# Mutating a minibinder against a putative N-acetylmannosaminyltransferase

The target is a putative N-acetylmannosaminyltransferase from Alphaproteobacteria.

Target sequence: MQQAASRITFFGTPVDLLDREQTLARAQQAMDSGQPLRHTALNVAKLIKLEGDELLAEDVRGSDLVGIDGMGIVLGLKLFGVDKAERVAGVDLFLDVLALCARTGRRPYILGARQDVLERAMAEAMQRNPGLEFAGARNGYYGPDDVPQIVADIRVSGADCLFVAMPTPRKERFLNAHARDLGVPFIMGVGGSVDVLAGHVSRAPRWMQRNGLEWFHRMVKEPRKMFWRYASTNAAYAWLLLKTKLSGRNPLERY

Starting binder sequence: EISEEDHNEKEFKFNSKMDTAMQKAEPKVEKEFKEEGKSFTNDKDYALMFSILFGLGYKDVLKQ

In silico complex, binder last:
Amino acid sequence: MQQAASRITFFGTPVDLLDREQTLARAQQAMDSGQPLRHTALNVAKLIKLEGDELLAEDVRGSDLVGIDGMGIVLGLKLFGVDKAERVAGVDLFLDVLALCARTGRRPYILGARQDVLERAMAEAMQRNPGLEFAGARNGYYGPDDVPQIVADIRVSGADCLFVAMPTPRKERFLNAHARDLGVPFIMGVGGSVDVLAGHVSRAPRWMQRNGLEWFHRMVKEPRKMFWRYASTNAAYAWLLLKTKLSGRNPLERY
Amino acid sequence: EISEEDHNEKEFKFNSKMDTAMQKAEPKVEKEFKEEGKSFTNDKDYALMFSILFGLGYKDVLKQ
Repeated sequence: MQQAASRITFFGTPVDLLDREQTLARAQQAMDSGQPLRHTALNVAKLIKLEGDELLAEDVRGSDLVGIDGMGIVLGLKLFGVDKAERVAGVDLFLDVLALCARTGRRPYILGARQDVLERAMAEAMQRNPGLEFAGARNGYYGPDDVPQIVADIRVSGADCLFVAMPTPRKERFLNAHARDLGVPFIMGVGGSVDVLAGHVSRAPRWMQRNGLEWFHRMVKEPRKMFWRYASTNAAYAWLLLKTKLSGRNPLERY
Repeated sequence: EISEEDHNEKEFKFNSKMDTAMQKAEPKVEKEFKEEGKSFTNDKDYALMFSILFGLGYKDVLKQ
């Protein structure tokens, strides 16, 4: 009952109004009981793409828990009268589950990222969480013929949770096809959270900084480029909100 | 494709920082709006709130 009372619909998409502690409790319940729980996160970019991308739609609707990772989702819900939505940053949840695994003797598996990033992220995770042991890891550089072995490796590992650090659409394609066969109680897409964790170990030696003008010029341009991509996505979202208001349609209604 | 992976990492970090900065600023902006009698279901008030949060978020990200 409590779980159903926290779920709403927004533009045909399920959204669970759980805070950070409630979300972590759901992950722990899944690992403790062995009952599968698939988590995905919703942001403006994903919401905008859902109408035109069946893989994304299938991933969201097939997930047991749809958390909010985008502030645009929180703010859009406020526009339509929902005040209690709270963003749970995917990075924060990822780190919380790692700490939970250490405290409870649970063993995570990471699928995705470049090998060097994966290794650094695992080392950092174990340094922050003494006693943490991974069930395994696999970089995200594989072809379709590798998938049966990857699934088998994850299943044999006995992992209590799986973190999928692959970009769209590869993450969704893998989970839509195989999540039920993995035998893993808690499954979470983490996207670039693995890269963020790995980034606590510096990759820019001081000798690389000797080309400071070129490096600095790239750094300045990268934030402006990312700003305009973020802004354009939110403009598309603003248009969706405007069309909905003008039509009089209630985006909170179930379809 | 190699540039797509580097782009995705940087875009993820930027978007996460923007969302976090806006989340941090939201309670104060909302409180001030309520004290002025503004309604978040009103299109004009919502647009102003979002613009303020977006600007504050970006300013905060630039400091990092």

All structures and outcomes here are computed predictions, and none has been confirmed by experiment.

## 1. Tyr46Phe

The predicted consequence of Tyr46Phe is stronger binding than in the starting design. Tyr46 sits in the binder's second helix, against target Leu75, Leu79 and Leu241. Phenylalanine keeps these contacts while shedding the hydroxyl, which probably suits a patch of leucines whose side chains offer no hydrogen-bond partner. Elsewhere, binder Phe50 gains contact with target Ala238, and binder His7 loses its hydrogen bond to target Arg229. This design becomes the template, the best so far and the basis for the next comparison.

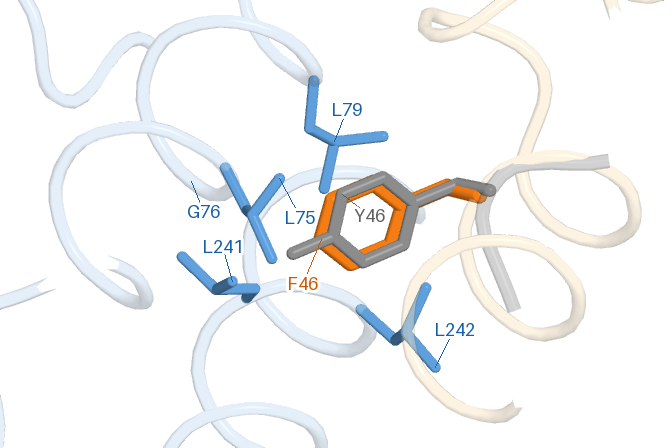
Tyr46Phe beside target Leu75, Leu79 and Leu241, with the old side chain in gray, the new one in orange and target residues in blue. Dashes in these pictures mark polar contacts in a single prediction; some don't hold up in repeat predictions, and the text doesn't count them.

## 2. Phe12Ile and Glu26Lys

Swap in Phe12Ile and Glu26Lys, and predicted binding ends up far weaker. Both positions lie in the binder's first helix. In the template, Phe12 rests on target Gly192, while Glu26 touches target Met71 and forms a salt bridge with target Lys78.

The mutant cannot be placed reliably on the target, so any explanation rests on the old contacts. Isoleucine may fail to cover the surface that a flat ring covers, and lysine would bring a positive charge up to target Lys78. Either mutation, or both, could be responsible, and neither is kept.

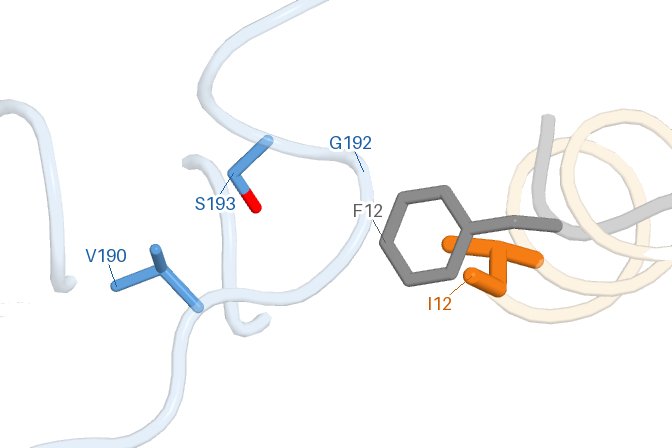
Phe12Ile laid onto the template's pose, near target Val190, Gly192 and Ser193.

## 3. Asp19Gln

The Asp19Gln form of the binder is predicted to grip the target far less tightly. Asp19, in the first helix, fits against target Gly70 and Arg87 and hydrogen-bonds to target Tyr230 and the backbone of target Met71. With glutamine, no dependable binding arrangement emerges. The mutation both lengthens the side chain and removes its charge, and this design alone cannot separate those effects. The template keeps Asp19.

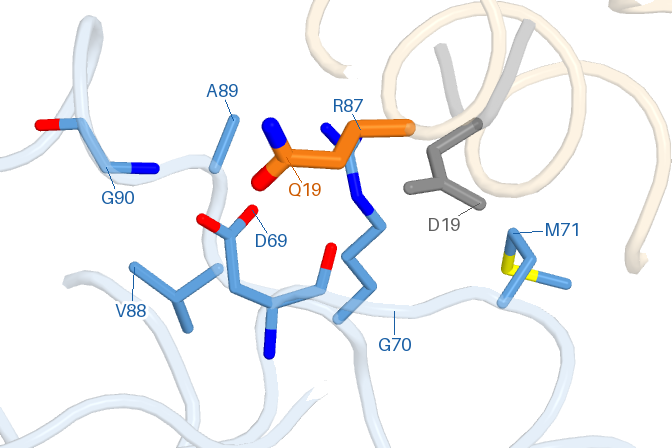
Asp19Gln superimposed on the template's pose, among target Gly70, Met71 and Arg87.

## 4. Asp19Glu

When Asp19Glu is modeled, the complex with the target is destabilized. Glutamate retains the charge, the packing against target Gly70 and Arg87, and the hydrogen bonds to target Met71 and Tyr230. It even adds packing against Tyr230, so the contacts alone do not explain the loss. One inference is that the extra methylene, shared with glutamine, fits poorly so close to the target backbone, with the charge perhaps softening the penalty. Asp19 again stays.

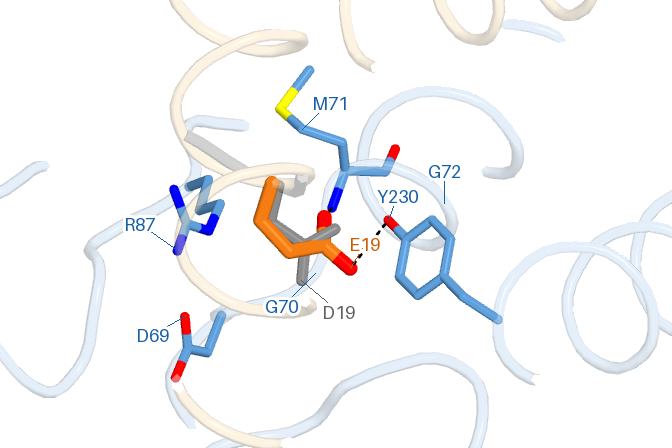
Asp19Glu with target Gly70, Met71, Arg87 and Tyr230.

## 5. Thr20Asn

The computed consequence of Thr20Asn is essentially preserved binding. Threonine at this first-helix position hydrogen-bonds to target Arg87, and asparagine does the same. Binder Phe50 loses its contact with target Ala238 at no evident cost. Either small polar side chain appears able to serve the arginine, and the template retains Thr20.

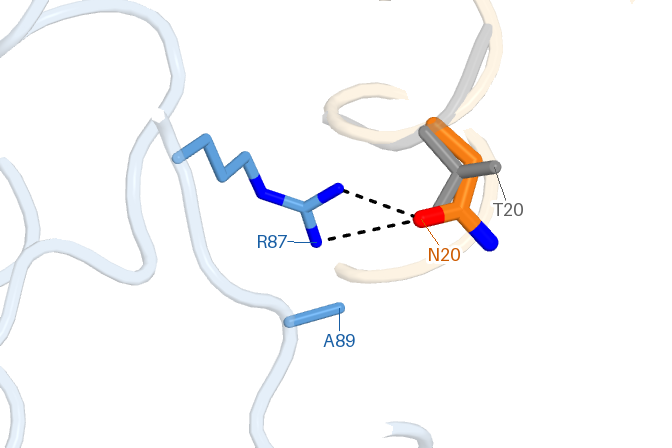
Thr20Asn beside target Arg87 and Ala89.

## 6. Phe40Tyr and Phe54Met

Introduce Phe40Tyr and Phe54Met, and the design ends up a stronger binder in the prediction. Phe40, in the loop between the binder's helices, touches target Lys78, and tyrosine reaches target Leu75 as well. Phe54, in the second helix, lies against target Phe227, Tyr230, Ala231 and Asn234, of which methionine keeps only Tyr230 and Asn234.

The neighboring contacts also shift. Binder Met18 now meets target Phe227, and binder Asp19 and Met22 settle against target Tyr230. Meanwhile, binder Lys10 leaves target Met226, and binder Phe14 leaves target Tyr230. A flexible methionine may let the first helix seat better, or the tyrosine may anchor the loop, but the comparison cannot assign the credit. Both mutations enter the template.

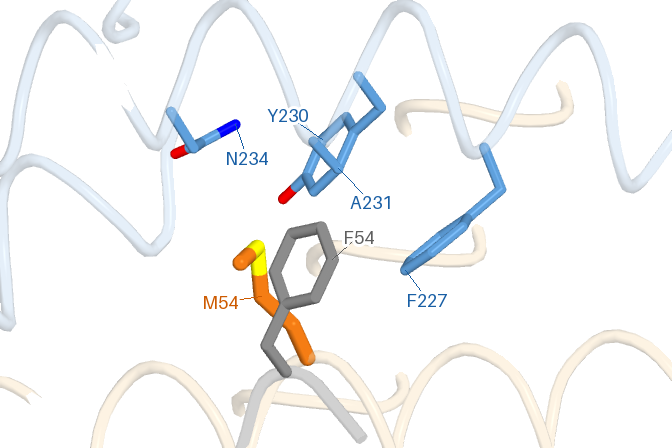
Phe54Met with target Phe227, Tyr230, Ala231 and Asn234.

## 7. Asn15Ala

The Asn15Ala form is expected to hold the target about as tightly as the template does. Asn15, in the first helix, leans on target Tyr230, and alanine maintains that contact, suggesting that the amide contributes little. Binder Lys10 and Phe14 regain their contacts with target Met226 and Tyr230, respectively, without a clear benefit. The mutation is not carried forward.

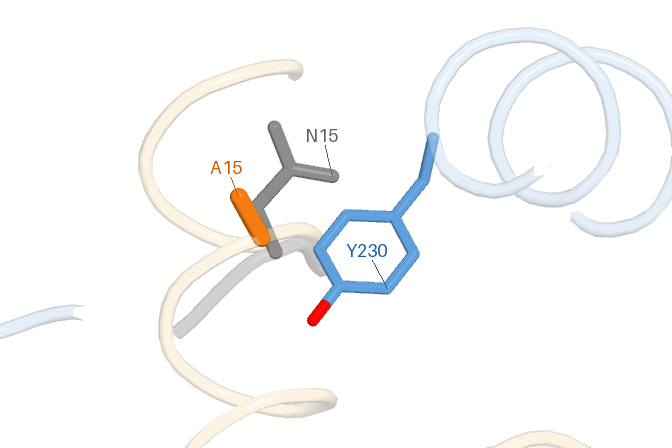
Asn15Ala next to target Tyr230.

## 8. Ser16Tyr

When Ser16Tyr is modeled, the complex is stabilized. Ser16, in the first helix, engages the target only through a backbone hydrogen bond to target Arg87. Tyrosine gives up that bond but lies across target Ala89, Val91 and Asp92 and hydrogen-bonds to Asp92. Binder Phe12 also gains contact with target Val91 and Val196, and binder Glu5 with target Arg114.

The ring probably covers surface that serine cannot reach. Unlike the tyrosine removed from binder position 46, this one has a polar partner available. Ser16Tyr joins the template.

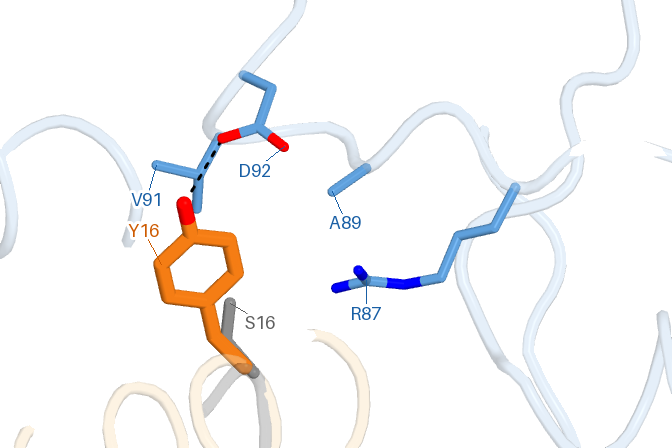
Ser16Tyr with target Arg87, Ala89, Val91 and Asp92.

## 9. Lys10Gly

The predicted result of Lys10Gly is largely unchanged binding. Lys10, in the first helix, forms a salt bridge with target Glu222 but also sits near the positive charge of target Arg218. Glycine only grazes target Met226, so an attraction and a repulsion disappear together and may roughly cancel. Binder Tyr16 gains a backbone hydrogen bond to target Arg87, while binder Glu9 loses its hydrogen bond to target His200. The template keeps Lys10.

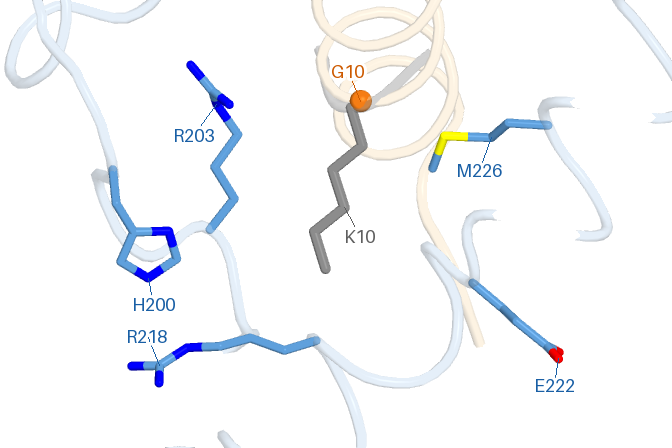
Lys10Gly near target Arg218, Glu222 and Met226.

## 10. Glu11Lys

Put in Glu11Lys, and the design is predicted to be a much weaker binder. Glu11, in the first helix, forms a salt bridge with target Arg229, whereas the mutant has no trustworthy placement on the target. The likely cause is charge reversal, which would replace attraction to the arginine with repulsion. Glu11 is retained.

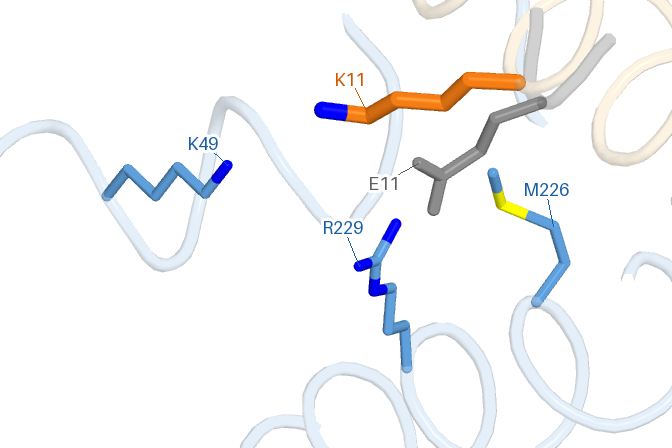
Glu11Lys with target Lys49, Met226 and Arg229.

## 11. Lys13Arg and Asp19Leu

The form carrying Lys13Arg and Asp19Leu has a far looser predicted grip on the target. In the template's first helix, Lys13 lies against target Asp195 and Val196, and Asp19 hydrogen-bonds to target Tyr230 and the Met71 backbone. The mutant's position is too uncertain for new contacts to be read.

Arginine conserves the charge of lysine, whereas the leucine side chain cannot hydrogen-bond at all. Given the earlier sensitivity of position 19, Asp19Leu is the likelier cause, although it is not tested alone. Neither mutation is adopted.

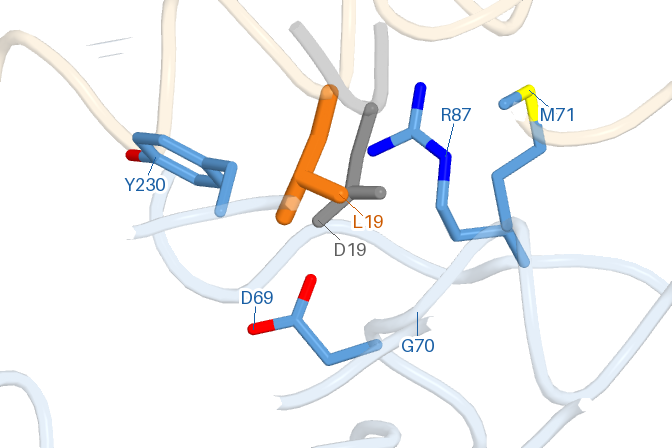
Asp19Leu among target Gly70, Met71, Arg87 and Tyr230.

## 12. Asp43Pro

When Asp43Pro is modeled, the stability of the complex is little affected. Asp43, near the start of the second helix, touches target Leu242 and forms a salt bridge with target Lys245. Proline trades these for contact with target Leu246. In the binder's loop, Tyr40 loses target Leu75, and Thr41 loses its backbone hydrogen bond to target Lys245. Binder Glu11 and Met54 gain packing against target Arg229 and Ala231, respectively.

Proline is often tolerated in the first turn of a helix, and the new packing may offset the lost polar contacts. The template keeps Asp43.

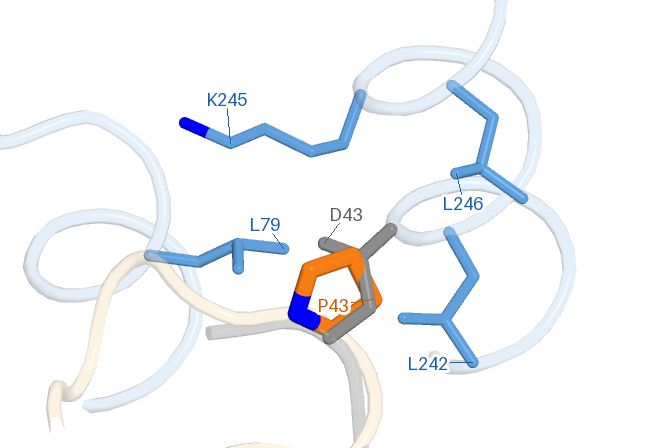
Asp43Pro beside target Leu242, Lys245 and Leu246.

## 13. Asp19Asn

The expected consequence of Asp19Asn is binding at about the template's strength. Asparagine preserves the hydrogen bonds to target Tyr230 and the Met71 backbone, along with packing against target Gly70, Arg87 and Tyr230, though no longer against Met71. Binder Glu11 gains packing with target Arg229, and binder Glu9 loses its hydrogen bond to target His200.

Asparagine matches aspartate in length but is neutral. Set beside glutamate, glutamine and leucine, it suggests that position 19 needs a short hydrogen-bonding side chain, and that at this length the charge is dispensable. Asp19 remains in the template.

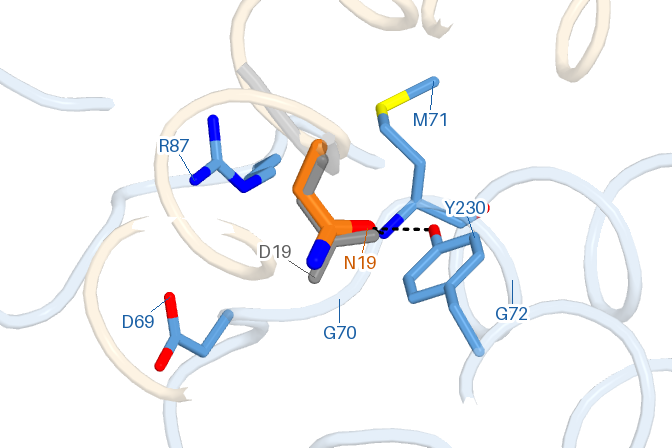
Asp19Asn with target Gly70, Met71, Arg87 and Tyr230.

## 14. Tyr40Phe and Met54Gln

Swap in Tyr40Phe and Met54Gln, and the design is predicted to bind much like the template. Returning the loop residue to phenylalanine keeps its contact with target Lys78 but loses target Leu75. Gln54 touches target Tyr230 and Asn234, as methionine does, and adds a hydrogen bond to Asn234. Binder Tyr16 also gains a backbone hydrogen bond to target Arg87. Both mutations may be neutral, or a gain from one may mask a loss from the other. Neither is kept.

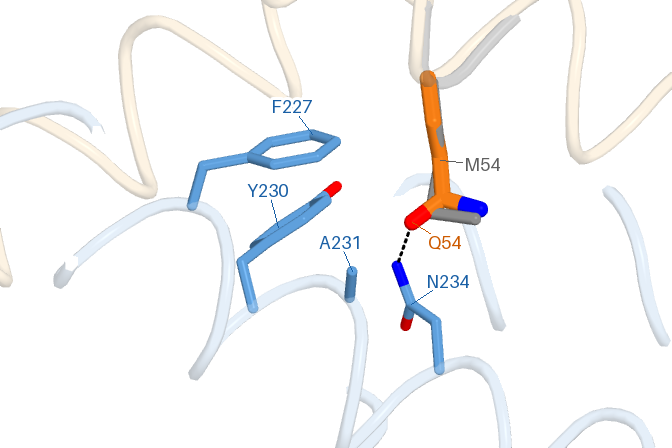
Met54Gln near target Phe227, Tyr230, Ala231 and Asn234.

## 15. Phe12Met and Phe14Ile

The form with Phe12Met and Phe14Ile is computed to grip the target far less tightly. Both mutations remove rings from the first helix. Phe12 spans target Val91, Gly192, Ser193 and Val196, whereas methionine reaches only Gly192. Ile14 keeps the contacts of Phe14 with target Met226 and Phe227 and adds target Glu222.

Elsewhere, binder Glu5 loses its packing with target Arg114, and binder Glu9 its hydrogen bond to target His200. Binder His7 and Met54 pick up target Met226 and Ala231, respectively, and binder Lys10 is no longer close to target Arg218, but these changes evidently do not compensate. The shrunken footprint at position 12 is a plausible cause, consistent with design 2, although Phe12 is never mutated alone. The template is unchanged.

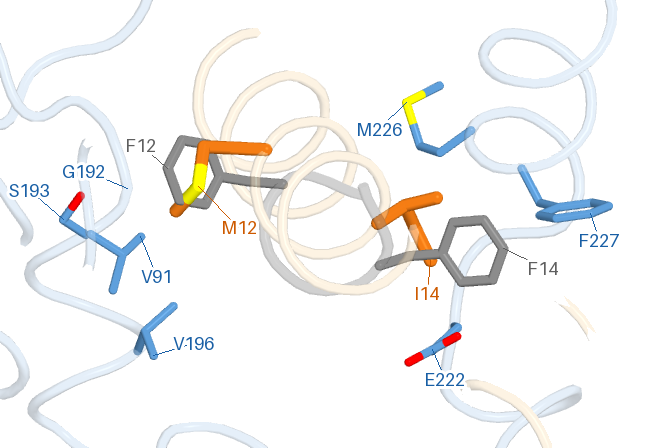
Phe12Met and Phe14Ile with target Val91, Gly192, Val196, Met226 and Phe227.

## The final design and what the target favors

The best design overall is design 8, which carries Ser16Tyr, Phe40Tyr, Tyr46Phe and Phe54Met. Its interface is modeled with confidence, and its predicted binding is far stronger than that of the starting design.

Final binder sequence: EISEEDHNEKEFKFNYKMDTAMQKAEPKVEKEFKEEGKSYTNDKDFALMFSILMGLGYKDVLKQ

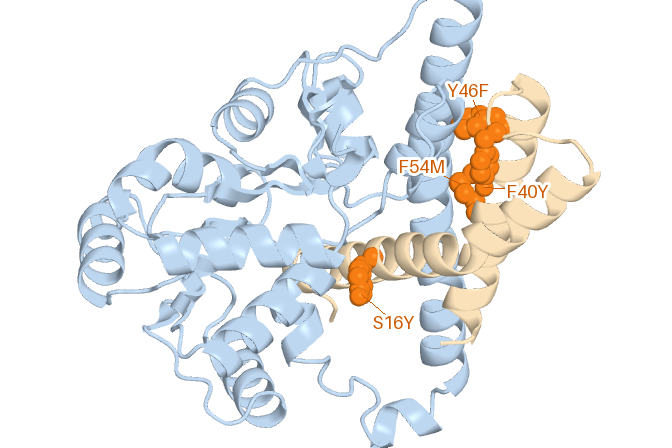
The whole final complex, with the target in pale blue, the binder in pale orange and the side chains that differ from the start as orange spheres.

Along the binder's first helix, the predictions favor a short polar residue, aspartate or asparagine, at position 19 to hydrogen-bond with target Tyr230 and the Met71 backbone. They favor tyrosine at 16, reaching target Val91 and Asp92, and glutamate at 11, opposite target Arg229. Paired mutations give less direct support for keeping Phe12, Phe14 and Glu26.

In the second helix, the predictions prefer phenylalanine to tyrosine at 46, against the target's leucine patch. A flexible methionine or glutamine at 54 suits the surface around target Tyr230 and Asn234, though each is seen only alongside a change of aromatic residue at loop position 40. Binder positions 10, 15, 20 and 43 tolerate the substitutions tried.

The changes to avoid, on these predictions, are a longer side chain at 19 and a positive charge at 11, and probably also a nonpolar residue at 19, a positive charge at 26 and loss of the aromatic ring at 12.